# Nanobody mutations against a Bradyrhizobium SGNH esterase domain protein

The target is an SGNH hydrolase-type esterase domain-containing protein from Bradyrhizobium.

Target sequence: MIRKLVRKLTSIGWRGHLHLDIRRQMIGFHLDQAGDQSILLCGDSRVEAAFLPSSIAGLPVVNAGIGGATISLVGDELAGIIGARRVRLLVVSAGVNDAKMKNRATSSASDFRTNLQATVEKLARSAERILLTTIPPVENGKPLGPRFYDGALICEFNGEIASCAEESGVDFLDLAAPMSNENRELIAGMSTDGVHLSRIGYETWRPVLVAAIERLLDK

Starting nanobody, numbered sequentially along the chain: QVQLVESGGGSVQAGGSLRLSCAASGVTGDIAYMGWFRQAPGKQREFVAAIVWGSGKTYYADSVKGRFTITRDNAKNTMYLQMDSLKPEDTAVYYCNALPFESRSWFRGYWGQGTQVTVSS

Structure prediction before any mutation:
Amino acid sequence: MIRKLVRKLTSIGWRGHLHLDIRRQMIGFHLDQAGDQSILLCGDSRVEAAFLPSSIAGLPVVNAGIGGATISLVGDELAGIIGARRVRLLVVSAGVNDAKMKNRATSSASDFRTNLQATVEKLARSAERILLTTIPPVENGKPLGPRFYDGALICEFNGEIASCAEESGVDFLDLAAPMSNENRELIAGMSTDGVHLSRIGYETWRPVLVAAIERLLDK
Amino acid sequence: QVQLVESGGGSVQAGGSLRLSCAASGVTGDIAYMGWFRQAPGKQREFVAAIVWGSGKTYYADSVKGRFTITRDNAKNTMYLQMDSLKPEDTAVYYCNALPFESRSWFRGYWGQGTQVTVSS
């Protein structure tokens, strides 16, 4: 009994805290190296796991993804990590974890909108510009697809992201559109397990993000 | 309304060449990105090539590198795909995707209706 409890605490909670501590330190180290004028991509595991170019539009790129992050966790953590710095562009790409089926009873589009608005407000002084992306959906027929993430809710969240960007005067990228089929599901083969992007998924994800960032920073 | 029209599809023998075009109309701002995707019968839609409009930076799927070349004509809002050394596995409907820059720094994605490419052995 005690061994089961210790194993549960060490395998779930302790590993989650360690991962977050490591990400905080690594993002901080990268921001120090990138200097005053960097591009910061933040969000969840889809950002953390991405190969990113080292620079876009001549500015250094920092991967600030945190696996498992909700939109609120992005705001809570990144404001502190960025600290007194002010980055050139902050890209916020999160929300799939806010749509987990286990949390359905405590999640709604209005709750997500409230949390998104709060996150944008927390990060407003941390960047010259903020770019919000829509949430690429999950892939049907995969283990971590619609059974674990509410696809209809993700679509509703994407409407809230567009509306929030408009009301807050921040930039907006419909990243989900080029990654979605006619049923608003992730295009088949673009994930490994339903939620984490495959190499093919990143072959679409990366050029779309790079193009948007280059256009926003066009000298 | 933004519309994307693909053209240049057709049938060729293996080893042959085709040139696809995708013209964007109804665009109120600049284009930021255009890309080619393809879908063979019974298979998943897959990325083929893309071009970042401003810089001209290009991206290619591994399966087409060295055989396909993506280019753009800024004045015509038109993207091209030169397909050389075609193989039967290149047989697919080819779709154009575009990311126009909307008036408030908004990027909304659009898809064309597709053009058929058939490569015979």

All structures and binding outcomes here come from prediction, and none has been measured.

## F107E

Glutamate at position 107 of the binder's CDR3 reduces predicted binding. Phe107 lies against target Leu173, Ala212, Arg215 and Leu216, while its backbone hydrogen-bonds to those of target Phe172 and Asp174. The mutant cannot be placed reliably, probably because this largely nonpolar patch is a poor setting for a charge. The starting design remains the baseline.

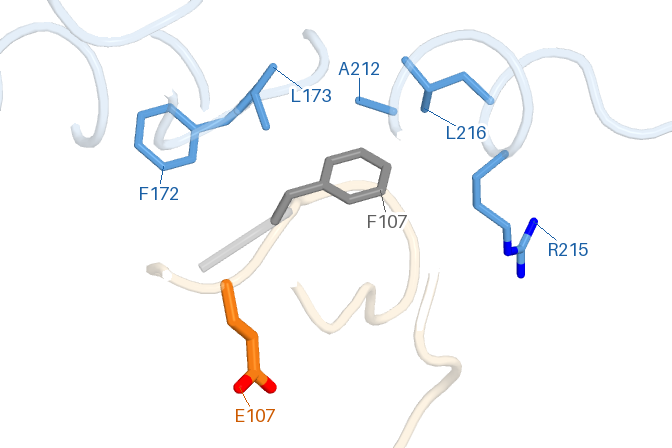
F107E overlaid on the baseline pose, with the old side chain gray, the new one orange, and target Phe172, Leu173, Ala212, Arg215 and Leu216 blue. Dashes in these pictures mark polar contacts in a single prediction; the discussion ignores those that don't recur across predictions.

## Y33L

This CDR1 mutation probably reduces predicted binding and is not kept. Binder Tyr33 covers Pro207, Val208 and Ala211 on a target helix, whereas the leucine mutant has no dependable pose. Leucine is hydrophobic but may lack the ring's reach and flat face.

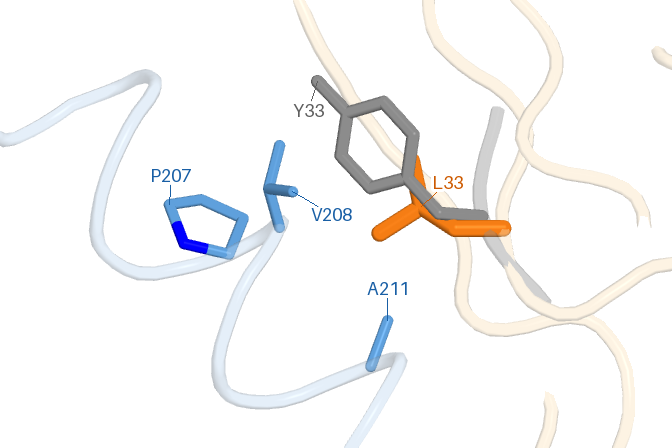
Y33L beside target Pro207, Val208 and Ala211.

## F107L

Predicted binding improves with leucine at binder position 107. It retains the backbone bonds to target Phe172 and Asp174 and the packing against Leu173, Ala212 and Leu216, giving up Arg215. Elsewhere, binder Phe101 gains target Leu216, and binder Phe37 leaves target Thr204. The patch appears to need a nonpolar group, with a smaller one fitting more easily. F107L enters the baseline.

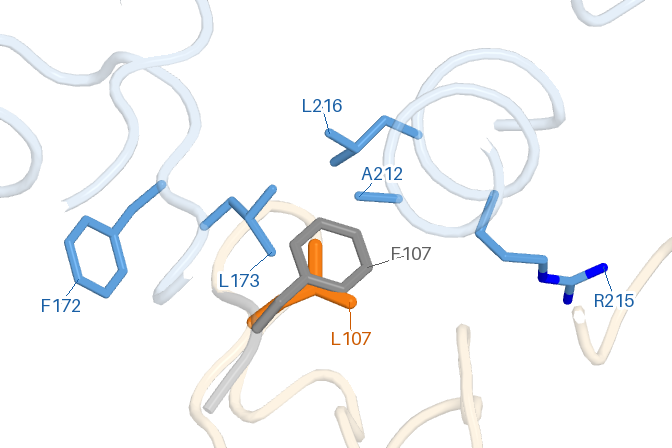
F107L among target Phe172, Leu173, Ala212, Arg215 and Leu216.

## V52I

Enlarging the binder's CDR2 Val52 to isoleucine is expected to reduce affinity. The side chain keeps target Ala211 and also reaches Pro207, but binder Ser105 loses its backbone bond to target Phe172, and binder Leu107 parts from target Leu216. The extra bulk may shift the nanobody at CDR3's expense. Valine stays.

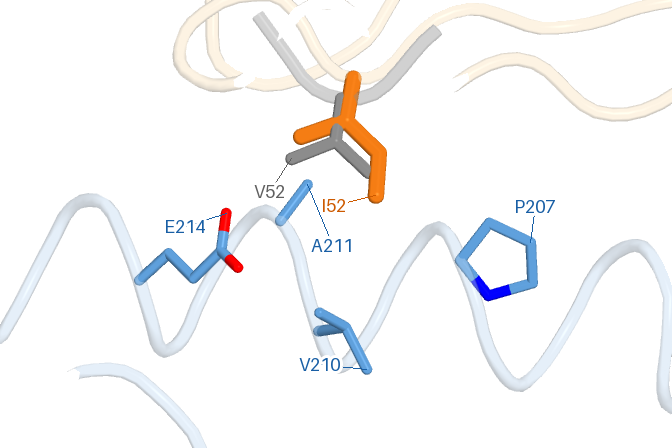
V52I near target Pro207, Val210, Ala211 and Glu214.

## N97P

Proline in place of the binder's CDR3 Asn97 lowers predicted binding. Asparagine rests against target Pro178, while the new proline makes no consistent contact, although binder Val52 picks up target Pro207. The lost packing or proline's constraint on the backbone could be responsible. The mutation is dropped.

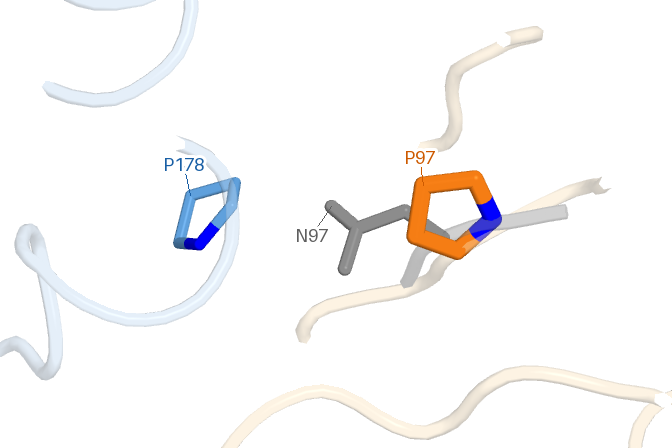
N97P beside target Pro178.

## Y59L

Predicted binding is reduced when the binder's CDR2 Tyr59 becomes leucine, so the baseline stands. The position exchanges target Pro207 for Glu203, a less natural partner for a nonpolar group. Binder Tyr33 moves from target Pro207 to Pro178, and binder Arg45 gains target Asn181 and Glu182. Binder Leu99 and Phe101 lose target Leu173 and Leu216, respectively, suggesting that the whole interface shifts.

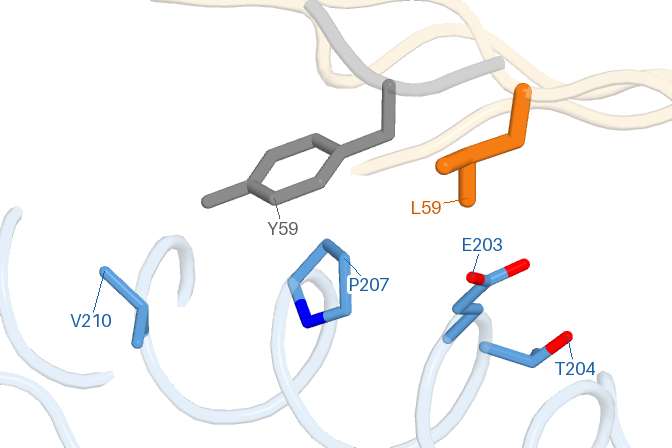
Y59L with target Glu203, Thr204, Pro207 and Val210.

## Y33D

Aspartate at binder position 33 is expected to reduce affinity sharply and is rejected. The baseline tyrosine contacts target Pro207 and Val208, but no convincing complex emerges for the mutant. A short, charged side chain seems ill suited to covering this nonpolar helix face.

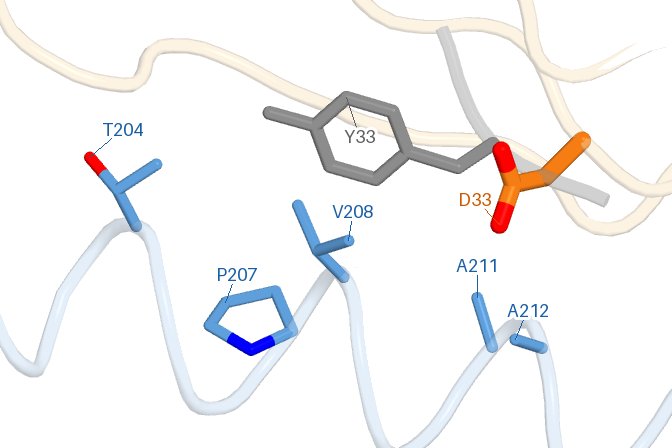
Y33D facing target Thr204, Pro207, Val208, Ala211 and Ala212.

## N97D

Predicted binding falls steeply with aspartate at binder position 97. The asparagine's contact with target Pro178 gives way to an uncertain pose. Because the two side chains are nearly the same shape, the likely cause is the added charge or the loss of a hydrogen-bond donor. Asn97 is retained.

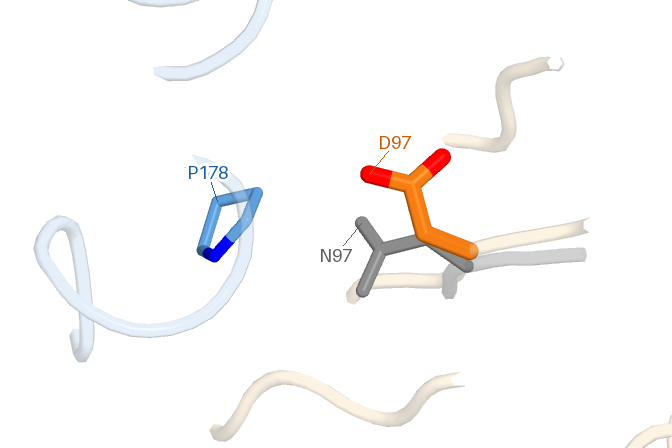
N97D next to target Pro178.

## R104D

Reversing the charge at binder position 104 in CDR3 leaves predicted binding essentially unchanged. Arginine only grazes target Leu216 and Lys219, and aspartate is similarly marginal near target Arg129 and Leu216. Neither seems engaged enough for its charge to matter. The baseline keeps arginine.

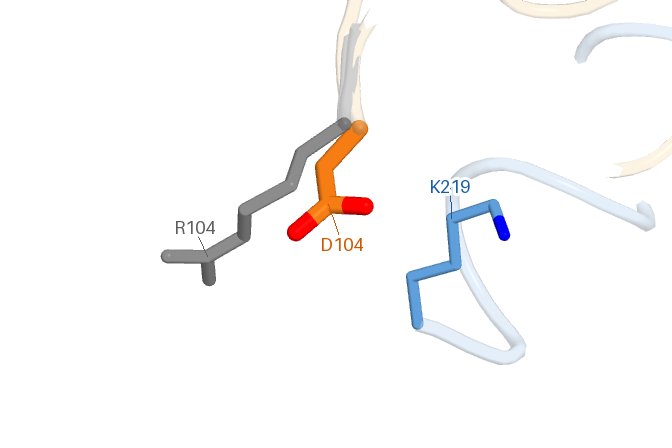
R104D near target Lys219.

## S105V

This CDR3 mutant shows greatly reduced predicted binding and is set aside. Binder Ser105 sits against target Asp171 and shares a backbone hydrogen bond with Phe172 on the same strand. Valine keeps Asp171 and adds target Leu216, but that bond disappears. Binder Asn97 and Leu107 also lose target Pro178 and Leu216, respectively, and binder Trp111 loses its hydrogen bond to the target Ala177 backbone. The branched side chain may disturb the loop's alignment with the strand.

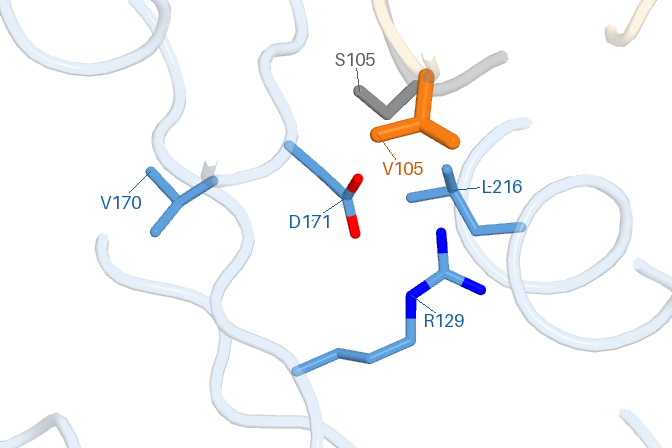
S105V among target Arg129, Val170, Asp171 and Leu216.

## F101T

Threonine at the binder's CDR3 position 101 is expected to reduce affinity. Phenylalanine spans target Arg215, Leu216 and Lys219, while threonine reaches only Arg215. The ring probably supplies useful cover for the leucine and the hydrocarbon stems of the basic residues. Phe101 stays.

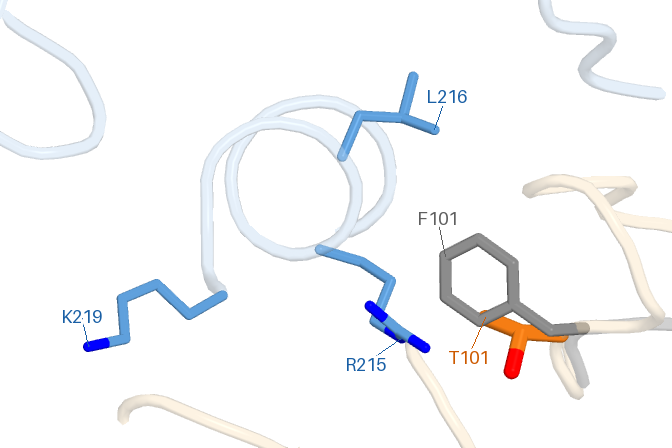
F101T beside target Arg215, Leu216 and Lys219.

## Y33Q

Glutamine at binder position 33 strongly reduces predicted binding and is not adopted. Without the tyrosine against target Pro207 and Val208, the nanobody has no reliable placement. Since glutamine is neutral, charge alone cannot explain this position's sensitivity, and the missing aromatic side chain is the likelier common cause.

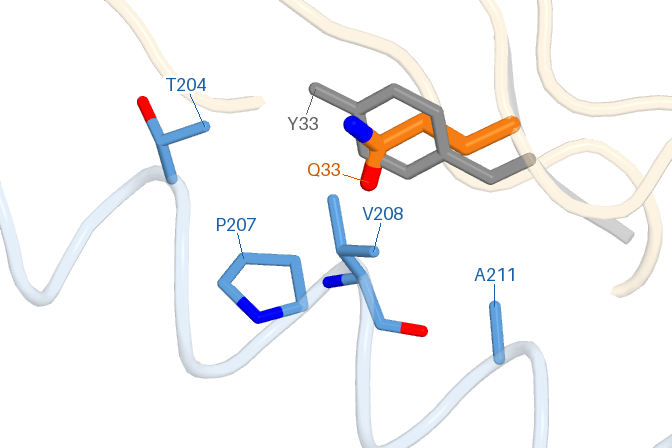
Y33Q facing target Thr204, Pro207, Val208 and Ala211.

## G54N

Predicted binding is reduced when the binder's CDR2 Gly54 becomes asparagine. Glycine just brushes target Arg215, whereas asparagine hydrogen-bonds to target Asp218. These contacts do not explain the decline, though the loop may depend on glycine's flexibility. Glycine remains.

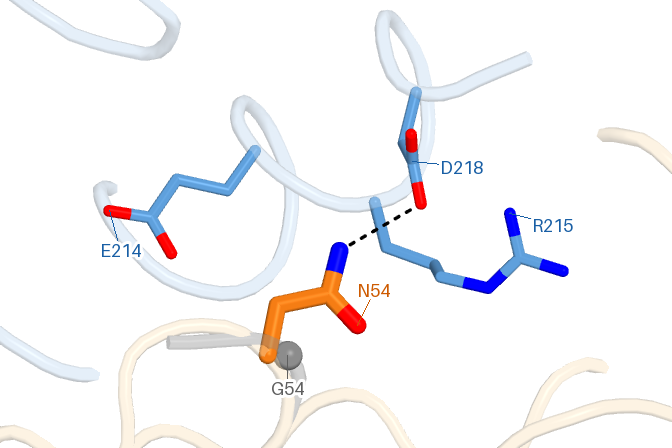
G54N near target Glu214, Arg215 and Asp218.

## L99W

A large loss of affinity is expected from tryptophan at the binder's CDR3 position 99. Leucine fits between target Leu173 on a strand and Val208 on a helix. The mutant yields no trustworthy pose, plausibly because the indole is too large for that space, and it is discarded.

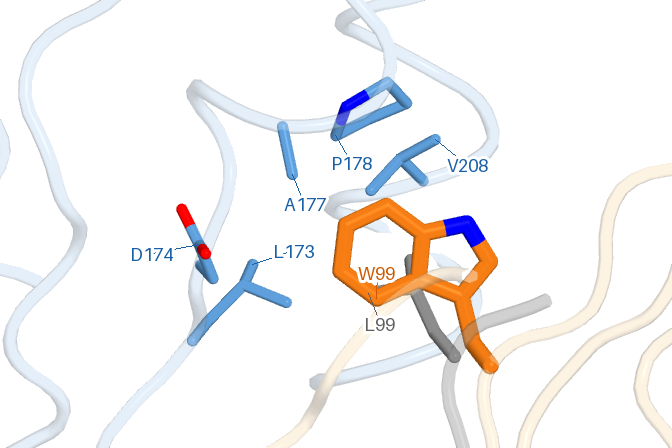
L99W among target Leu173, Asp174, Ala177, Pro178 and Val208.

## L99N

Asparagine at the same binder position greatly improves predicted binding. It gives up leucine's contacts with target Leu173 and Val208 and forms no lasting ones of its own. Binder Tyr33 moves from target Pro207 to Ala212, binder Gln44 gains target Ile187, and binder Arg45 hydrogen-bonds to the target Ala177 backbone. Binder Asp30 and Ala32 lose packing against target Arg215 and Ala211, respectively. A smaller, polar residue may let the surrounding interface settle better, though the contacts do not establish this. L99N joins F107L in the baseline.

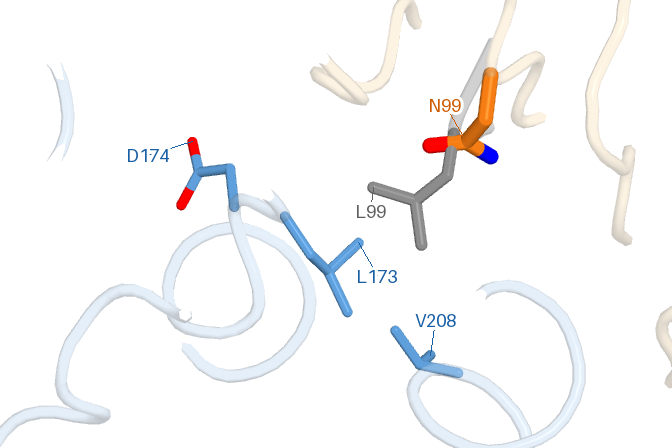
L99N with target Leu173, Asp174 and Val208.

## D30N

Neutralizing the binder's CDR1 Asp30 is expected to reduce affinity severely. Aspartate forms a salt bridge with target Arg215, and the similarly sized asparagine leaves the complex poorly defined. This points to the negative charge as the important feature. Asp30 is kept.

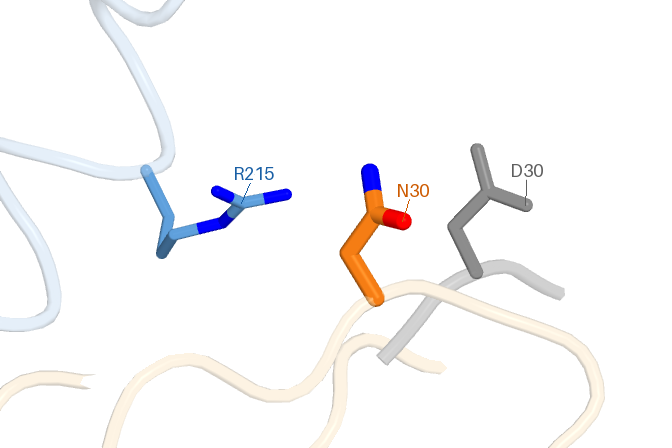
D30N opposite target Arg215.

## W106M

Methionine at the binder's CDR3 position 106 is expected to enhance affinity. It touches target Ala162, Glu166 and Phe172 just as tryptophan does, and binder Arg108 now also meets Phe172. A slimmer, flexible hydrophobic chain may cover this site while leaving its neighbors more room. W106M is added to the baseline.

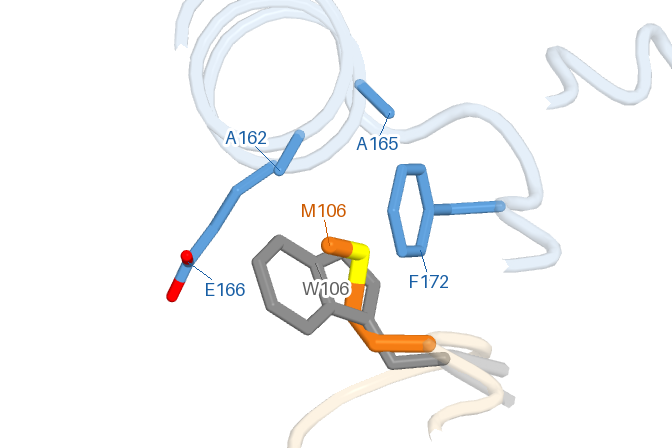
W106M among target Ala162, Ala165, Glu166 and Phe172.

## Y59M

Predicted binding is about the same with methionine at binder position 59. Both side chains lie across target Pro207, Val210 and Ala211. Given the leucine result on an earlier baseline, reach may matter more here than aromaticity. Tyr59 is retained.

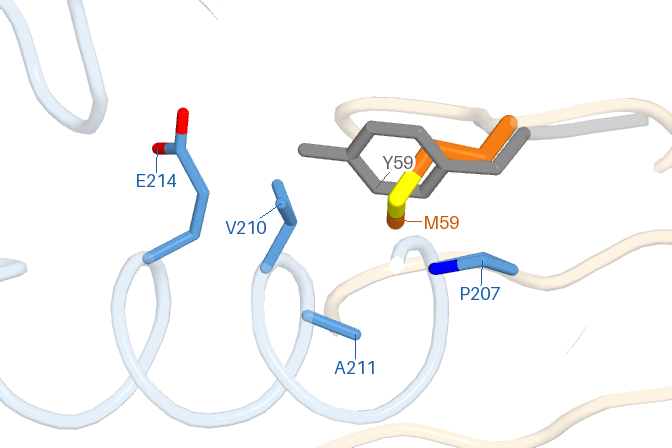
Y59M beside target Pro207, Val210, Ala211 and Glu214.

## L99N + W106M + F107L

The best design carries L99N + W106M + F107L, and its predicted binding is greatly improved over the start, with a confidently modelled interface.

Final sequence: QVQLVESGGGSVQAGGSLRLSCAASGVTGDIAYMGWFRQAPGKQREFVAAIVWGSGKTYYADSVKGRFTITRDNAKNTMYLQMDSLKPEDTAVYYCNANPFESRSMLRGYWGQGTQVTVSS

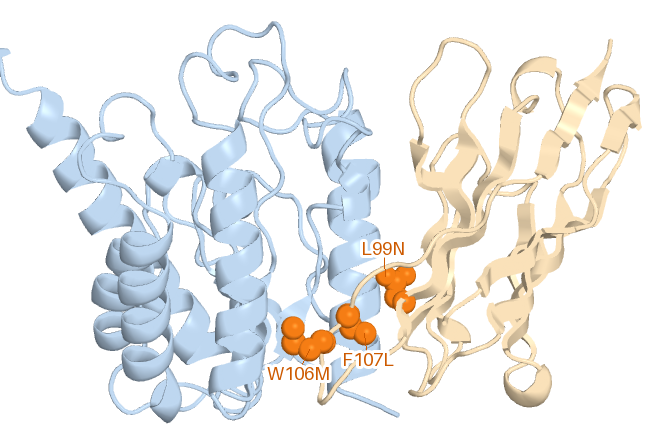
The final complex, with the target pale blue, the binder pale orange, and the side chains of L99N + W106M + F107L as orange spheres.

## What the predictions favor for this target

The predictions favor a CDR3 that pairs its backbone with target Phe172 and Asp174. Along this stretch of the binder, they prefer serine to valine at 105, and moderately sized hydrophobic residues, Met106 and Leu107, to aromatics. Asparagine is the best residue tried at both 97 and 99, although Asn99 has no stable target contact.

Along the target helix from Pro207 to Leu216, the models favor aromatic binder residues at 33 and 101, compact valine at 52, and a long side chain, tyrosine or methionine, at 59. They also favor a negative charge at binder position 30 to pair with target Arg215, and glycine at binder position 54. Binder framework residues, including Gln44, Arg45 and Phe47, extend the interface, but their preferences are untested.

The binder changes predicted to cost affinity include acidic residues at 33, 97 or 107, proline at 97, leucine at 59, and extra bulk at 52, 99 or 105, whereas peripheral position 104 tolerates a charge reversal. An added contact is a poor guide by itself: V52I, G54N and S105V each make one, yet all reduce predicted binding.